The target is a LexA repressor DNA-binding domain-containing protein from Bacillota: MGGIDLKKTLTRKQEESYQCIVRFTEEHGFPPTVRELGALLGVASTSTVFSRIRQLEKSGYIRRVPASPRAIEIL

The starting binder is an antibody Fv: VH: EVQLVQSGAEVKKPGESLKISCKGSGYNFAKSPLGWVRQMPGKGLEWMGMIYLEIDYTYYSEKFKVQVTISADKSISTAYLQWSSLKASDTAMYYCARQKGRGSLYYAYWGQGTLVTVSS VL: DIVMTQTPLSLSVTPGQPASISCRSSQSLVFVNGKTRLHWYLQKPGQSPQLLIYEASNRASGVPDRFSGSGSGTDFTLKISRVEAEDVGVYYCMQSLKLPYTFGQGTKVEIK

Folding the sequences together gives this model.
Amino acid sequence: MGGIDLKKTLTRKQEESYQCIVRFTEEHGFPPTVRELGALLGVASTSTVFSRIRQLEKSGYIRRVPASPRAIEIL
Amino acid sequence: EVQLVQSGAEVKKPGESLKISCKGSGYNFAKSPLGWVRQMPGKGLEWMGMIYLEIDYTYYSEKFKVQVTISADKSISTAYLQWSSLKASDTAMYYCARQKGRGSLYYAYWGQGTLVTVSS
Amino acid sequence: DIVMTQTPLSLSVTPGQPASISCRSSQSLVFVNGKTRLHWYLQKPGQSPQLLIYEASNRASGVPDRFSGSGSGTDFTLKISRVEAEDVGVYYCMQSLKLPYTFGQGTKVEIK
Repeated sequence: MGGIDLKKTLTRKQEESYQCIVRFTEEHGFPPTVRELGALLGVASTSTVFSRIRQLEKSGYIRRVPASPRAIEIL
Repeated sequence: EVQLVQSGAEVKKPGESLKISCKGSGYNFAKSPLGWVRQMPGKGLEWMGMIYLEIDYTYYSEKFKVQVTISADKSISTAYLQWSSLKASDTAMYYCARQKGRGSLYYAYWGQGTLVTVSS
Repeated sequence: DIVMTQTPLSLSVTPGQPASISCRSSQSLVFVNGKTRLHWYLQKPGQSPQLLIYEASNRASGVPDRFSGSGSGTDFTLKISRVEAEDVGVYYCMQSLKLPYTFGQGTKVEIK
């Protein structure tokens, strides 16, 4: 019953991105910035990092918090 | 042995500036966030903010954001809390506290406190 | 901000009797990895706060086993099985799930 479960199965790259966010938040008590996430993923392009964040939000794993340098909230 | 040693008590007048310190020893100062906690006379603990040098991050609770400046000097393992213009309502005990380590998001170590008295 | 509410605010206990302190948060303190970001501190008269319980139920080093923490989600309890004179002071819960970190109002424990 996919309609009750708001979280979708993640691709390999999406799972990697999600786990980086979770591990950073576990260690530090707050989510990574976009720049920090890019470094963790080995991705230099800001647009690629934003795309990864957008994909995780669409899949029900995070929410974006507007106007915040640490704009990720894990759901 | 981990220690947090704070500067001595201060008696000030309204409008004066003040910078108090918290010196850490027995650990890698830059790798552990250091927080500041206020306790007004007869009141509870209030979290003010923190500094985390390893990732160049300073965070302020909204109540304190424009009231104080949190800073540090890594070379002498010292964090600072400062006011540009003290008010009588700044009269309080101020503690520094350190998180135990990565993933241990609780204050295992506390300084002895610095009493700041601001009166006419 | 996550609001932390302690009850009672004051507690007077006969020596040797149990004590129980409640702490409630305005939202769940469970992180996705299962860890609960709720901690308890004691501030004895004239002293700095000291850690008692971390992550809801773990006693800090040197804390006697008469202290125990329990709870999940938004409701937490600190229990002292037999209160001793040295247990006098103010007990605080604190959450570290989200910035800004926040404390409960404190519960003053006295011996009667």

The site centres on target residues Val22 to Phe30, where a helix runs into a loop. The heavy chain gathers around the target's Glu27, His28 and Phe30, while the light chain covers its Val22, Thr25, Glu26 and nearby Ile74.

Binder residues are marked heavy or light and numbered sequentially along each chain. Nothing here is measured; all structures and outcomes are predictions.

## Tyrosine at light 37

Does light p.Arg37Tyr make a better or a worse binder? A far worse one, by prediction. Light Arg37 hydrogen-bonds to the backbone of target Glu26, which a rigid tyrosine may be unable to reach. The mutant has no reliable bound structure to confirm this.

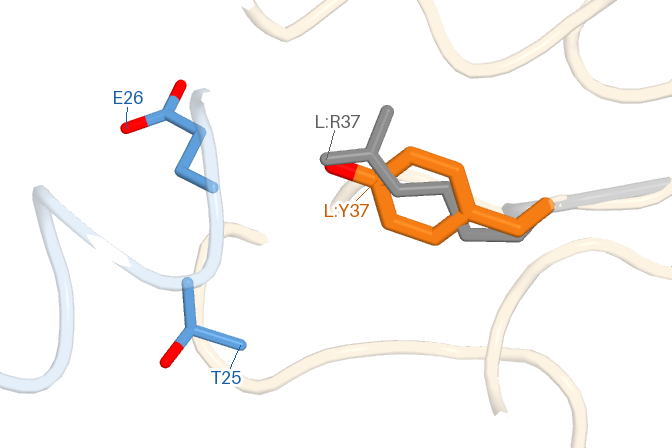
Light p.Arg37Tyr is overlaid on the earlier pose, with the old side chain gray, the new orange, and target Thr25 and Glu26 blue. These views use one predicted model apiece and draw its polar contacts as dashes; the description keeps to bonds found in a majority of the models.

## Threonine at heavy 105

With heavy p.Leu105Thr as the only change, does binding stay the same? No, it is predicted to fall sharply. Heavy Leu105 rests against target His28 and Gly29. Shorter, more polar threonine probably covers them poorly, though its placement is uncertain.

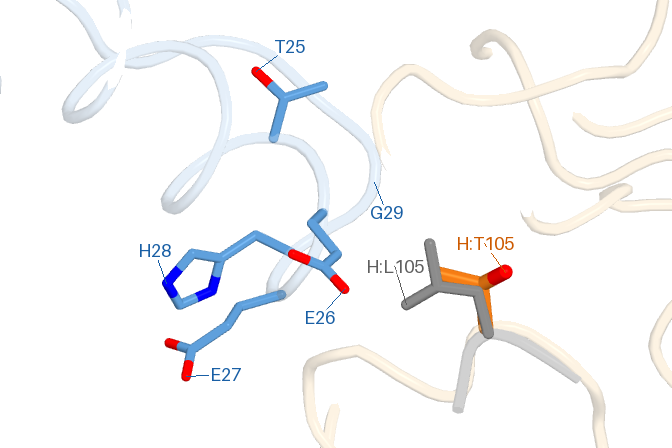
Heavy p.Leu105Thr is overlaid on the earlier pose beside target Thr25 through Gly29.

## Isoleucine at light 99

Is light p.Leu99Ile expected to keep, gain or lose binding? It is expected to lose a great deal. Light Leu99 lies against target Phe30, and moving its branch point may spoil that fit. The mutant's own contacts are unresolved.

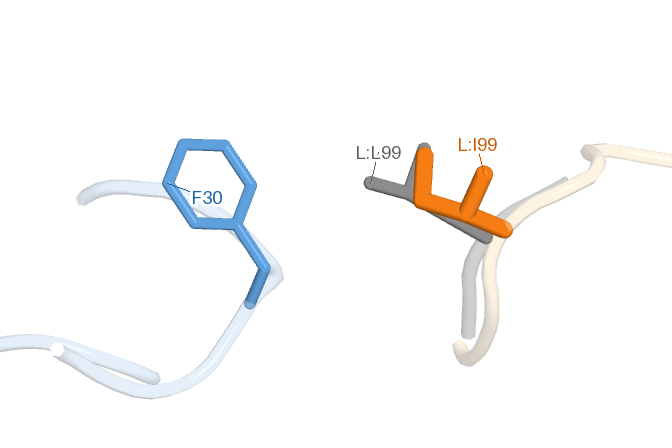
Light p.Leu99Ile is overlaid on the earlier pose beside target Phe30.

## Leucine at light 31

Is the binder better or worse with light p.Phe31Leu? Far worse, in the prediction. Light Phe31 spans target Val22, Thr25, Glu26 and Ile74. Leucine is also hydrophobic but lacks the broad, flat ring, a plausible explanation although the mutant's pose is unreliable.

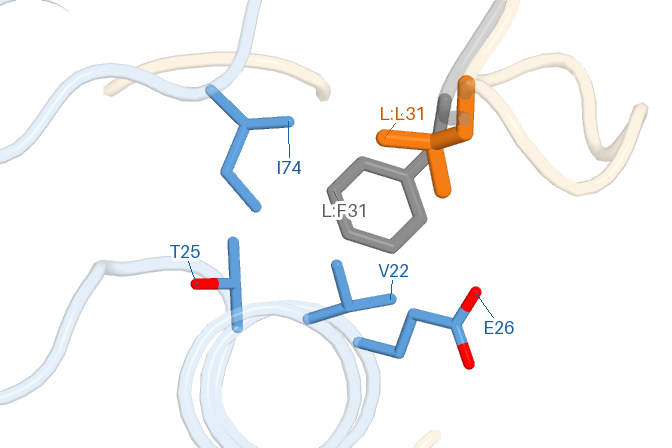
Light p.Phe31Leu appears with target Val22, Thr25, Glu26 and Ile74.

## Glutamine at light 37

Does light p.Arg37Gln leave binding unchanged? No, predicted binding drops steeply, and no dependable pose emerges. Glutamine can donate hydrogen bonds, as tyrosine can, so arginine's reach or positive charge near target Glu26 seems to matter.

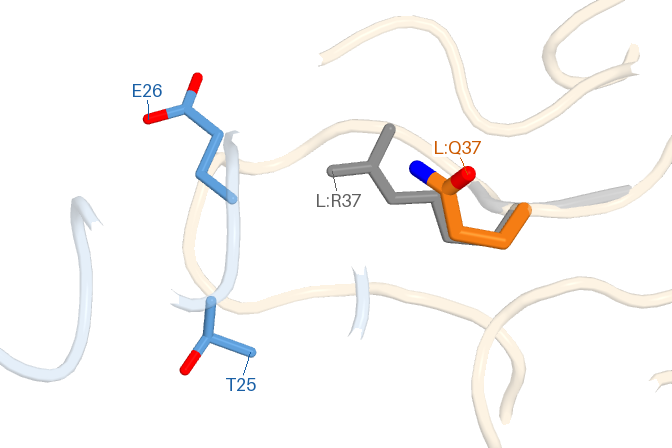
Light p.Arg37Gln is overlaid on the earlier pose beside target Thr25 and Glu26.

## Histidine at light 31

Will light p.Phe31His keep, gain or lose binding? A large loss is predicted. Histidine's smaller, more polar ring probably suits target Val22 and Ile74 less well than phenylalanine's, though its actual position is unclear.

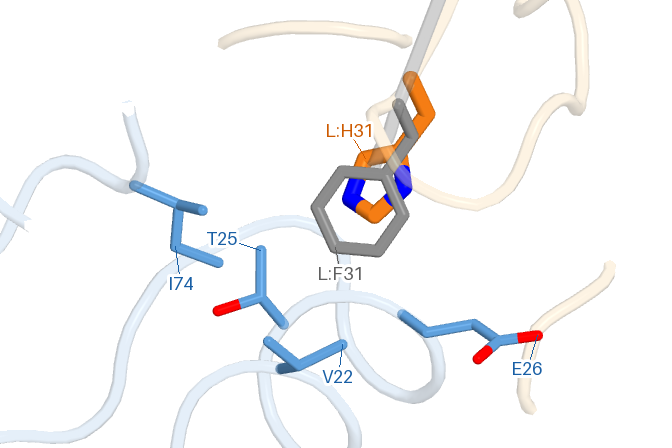
Light p.Phe31His appears with target Val22, Thr25, Glu26 and Ile74.

## Tyrosine at heavy 102

Does heavy p.Arg102Tyr improve or worsen the binder? It is predicted to worsen it. Heavy Arg102 lies against negatively charged target Glu27, so neutral tyrosine may forfeit an attraction. The new contacts cannot be assigned reliably.

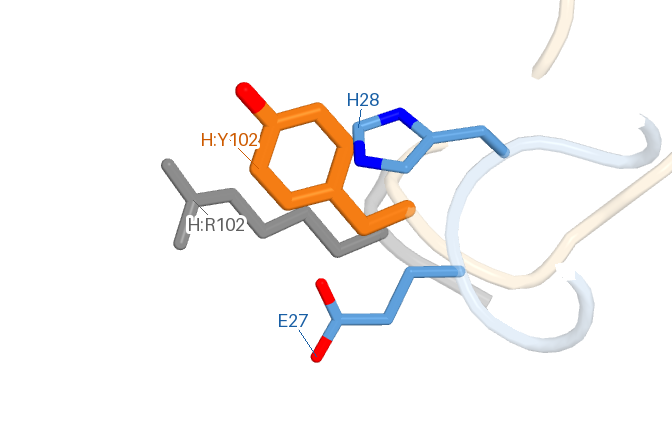
Heavy p.Arg102Tyr appears with target Glu27 and His28.

## Arginine at heavy 55

Would binding hold steady with heavy p.Ile55Arg alone? No, it is expected to decrease greatly. Heavy Ile55 meets target Phe30. A long, charged replacement may suit that ring poorly or repel nearby target Arg70, but the pose is too uncertain to tell.

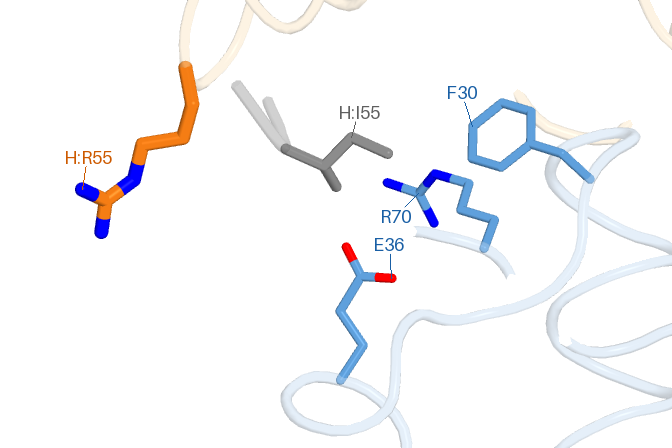
Heavy p.Ile55Arg is overlaid on the earlier pose beside target Phe30, Glu36 and Arg70.

## Glutamate at light 31

Does light p.Phe31Glu keep, gain or lose binding? The computed loss is large, with no trustworthy pose. Glutamate presumably gives up the ring's hydrophobic contacts while bringing a negative charge near target Glu26.

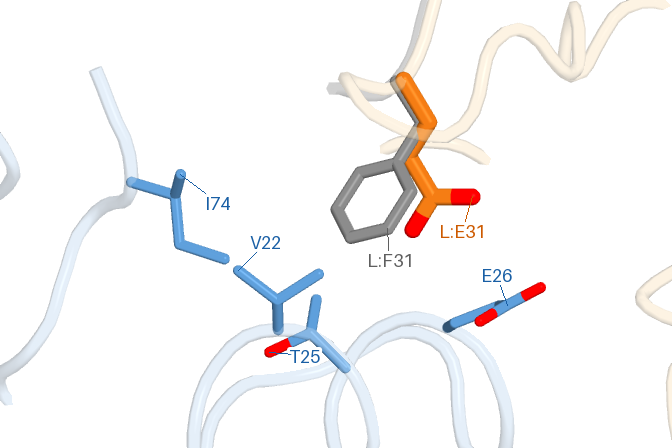
Light p.Phe31Glu is overlaid on the earlier pose beside target Val22, Thr25, Glu26 and Ile74.

## Leucine at heavy 55

Does heavy p.Ile55Leu make a better or a worse binder? A better one, by prediction. Isoleucine contacts only target Phe30, whereas leucine also reaches target His28. Branching farther from the backbone seems to fit the two rings more closely. This mutation is carried forward.

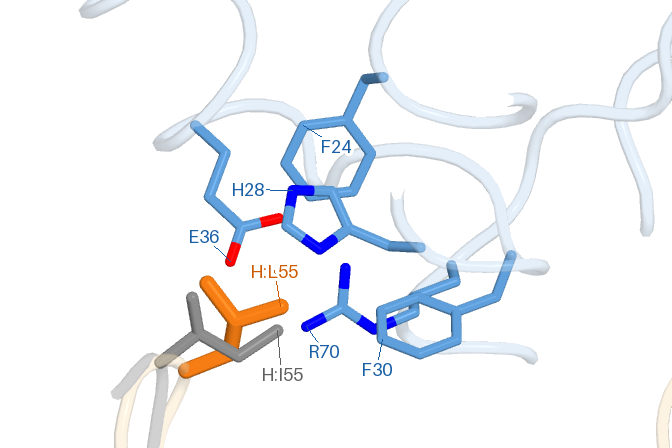
Heavy p.Ile55Leu appears with target Phe24, His28, Phe30, Glu36 and Arg70.

## Threonine at light 33

If light p.Asn33Thr is added to the best design so far, does binding stay the same? No, predicted binding increases. Light Asn33, hydrogen-bonded to target Glu26 at the start, only grazes it in the heavy Leu55 design. Threonine sits against that glutamate and hydrogen-bonds to it.

Meanwhile, light Lys35 trades its salt bridge with target Glu26 for a packing contact, an exchange that appears affordable. This mutation is also carried forward.

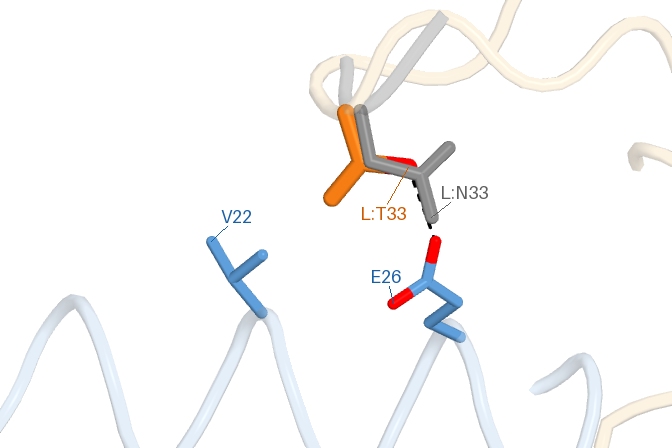
Light p.Asn33Thr appears with target Val22 and Glu26.

## Serine at light 31

Should light p.Phe31Ser keep, gain or lose binding? It is expected to lose some against the best design so far. Serine hydrogen-bonds to target Glu26, and light Arg37 gains a salt bridge there. However, the ring's packing disappears, as does that of heavy Leu105 on target Gly29 and light Lys35 on target Glu26. The polar gains apparently cannot compensate.

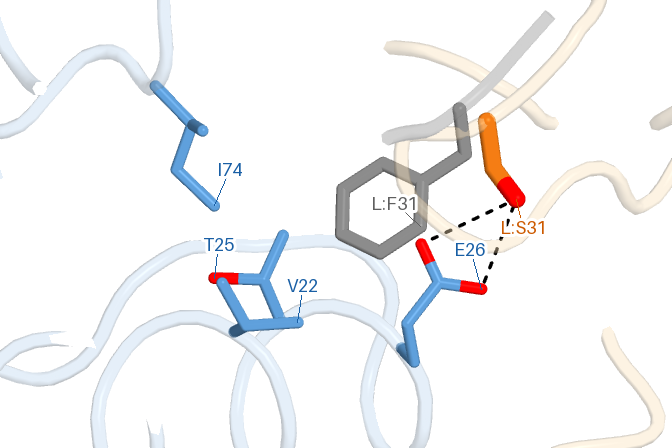
Light p.Phe31Ser appears with target Val22, Thr25, Glu26 and Ile74.

## Isoleucine at light 99, revisited

Does light p.Leu99Ile make the updated design better or worse? Neither; predicted binding stays comparable. Isoleucine only brushes target Gly29 and Phe30, and leucine is retained. The earlier large loss thus depends on the background: perhaps the two adopted mutations make looser packing tolerable.

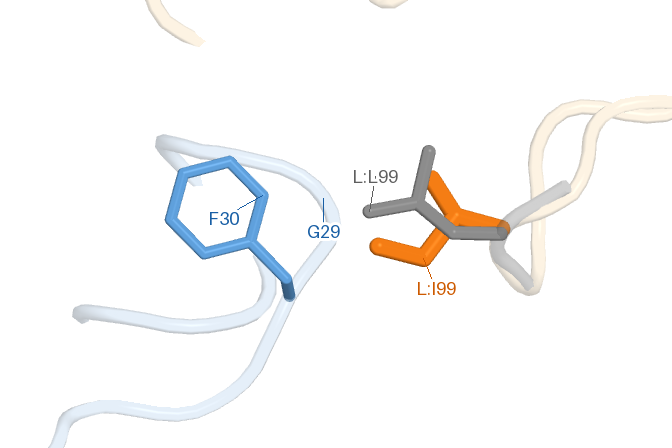
Light p.Leu99Ile appears with target Gly29 and Phe30.

## Glutamine at heavy 52

With heavy p.Tyr52Gln as the only difference, does binding remain the same? Yes, roughly, in the prediction. Tyrosine hydrogen-bonds to target His28 and leans on both it and target Phe30, while glutamine hardly reaches either. The contacts do not explain this tolerance. Tyrosine stays.

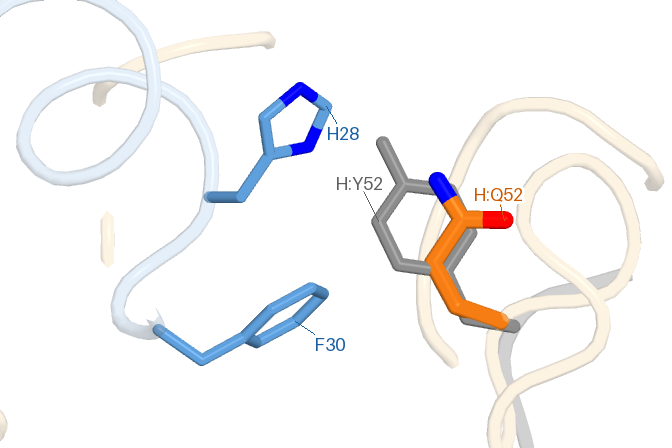
Heavy p.Tyr52Gln appears with target His28 and Phe30.

## Glutamate at heavy 50

Is heavy p.Met50Glu likely to keep, gain or lose binding? A large loss is predicted. Methionine presses against target Phe30, but glutamate finds no lasting contact. Heavy Tyr52 also loses its hydrogen bond and packing with target His28. Since replacing that tyrosine is tolerated, the likelier cause is swapping a hydrophobic contact for a charge.

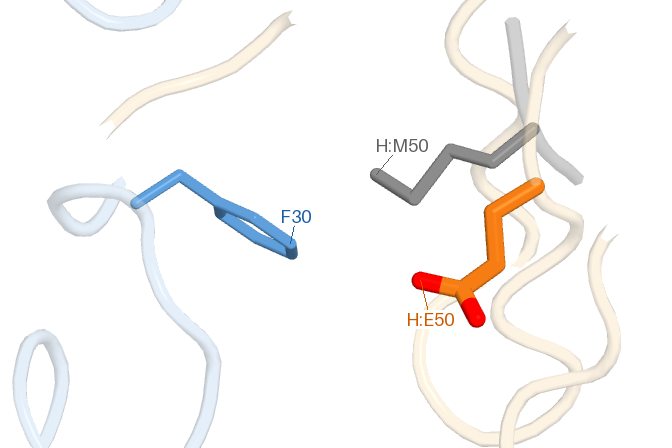
Heavy p.Met50Glu appears with target Phe30.

## Arginine at heavy 100

Is the binder better or worse with heavy p.Lys100Arg? Neither; it is predicted to stay comparable. Both side chains are positive and neither consistently touches the target, which probably explains the result. Lysine stays.

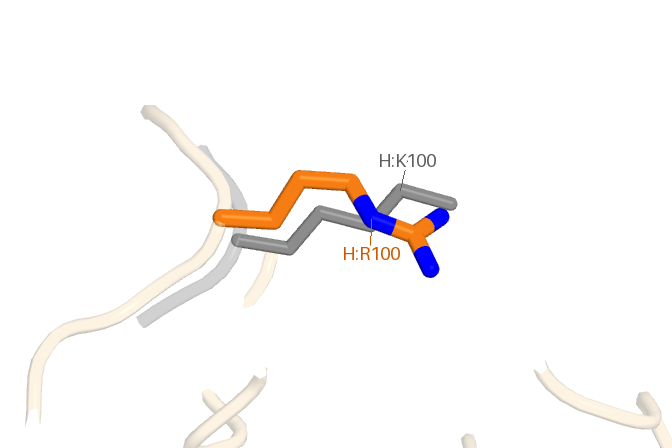
Heavy p.Lys100Arg appears with no target residue close enough to draw.

## What this target wants

The best design combines heavy p.Ile55Leu + light p.Asn33Thr, has a confidently modelled interface, and is predicted to bind far better than the start: VH: EVQLVQSGAEVKKPGESLKISCKGSGYNFAKSPLGWVRQMPGKGLEWMGMIYLELDYTYYSEKFKVQVTISADKSISTAYLQWSSLKASDTAMYYCARQKGRGSLYYAYWGQGTLVTVSS VL: DIVMTQTPLSLSVTPGQPASISCRSSQSLVFVTGKTRLHWYLQKPGQSPQLLIYEASNRASGVPDRFSGSGSGTDFTLKISRVEAEDVGVYYCMQSLKLPYTFGQGTKVEIK

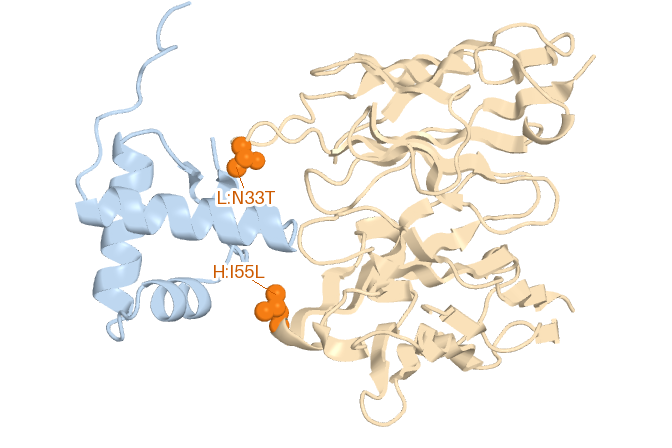
The final complex shows the target in pale blue, the binder in pale orange and the mutated side chains as orange spheres.

Around target His28, Gly29 and Phe30, the predictions favor well-fitted hydrophobic side chains: methionine at heavy 50 and leucines at heavy 55 and 105. Heavy Tyr52 and light Leu99 join this cluster, although the final design tolerates glutamine and isoleucine there, respectively. Over target Val22 and Ile74, light Phe31 outperforms every replacement tried.

Target Glu26 and Glu27 appear to want hydrogen-bond donors and positive charge. Light Thr33 and Arg37 bond to the former, and heavy Arg102 forms a salt bridge with the latter in the final model. Other contacts go untested, including the backbone hydrogen bond from heavy Gly103 to target Glu27 and the salt bridge from light Lys98 to target Glu73.

The predictions argue against putting charge at heavy 50 or 55, shrinking light Phe31 or heavy Leu105, and giving up light Arg37 or heavy Arg102.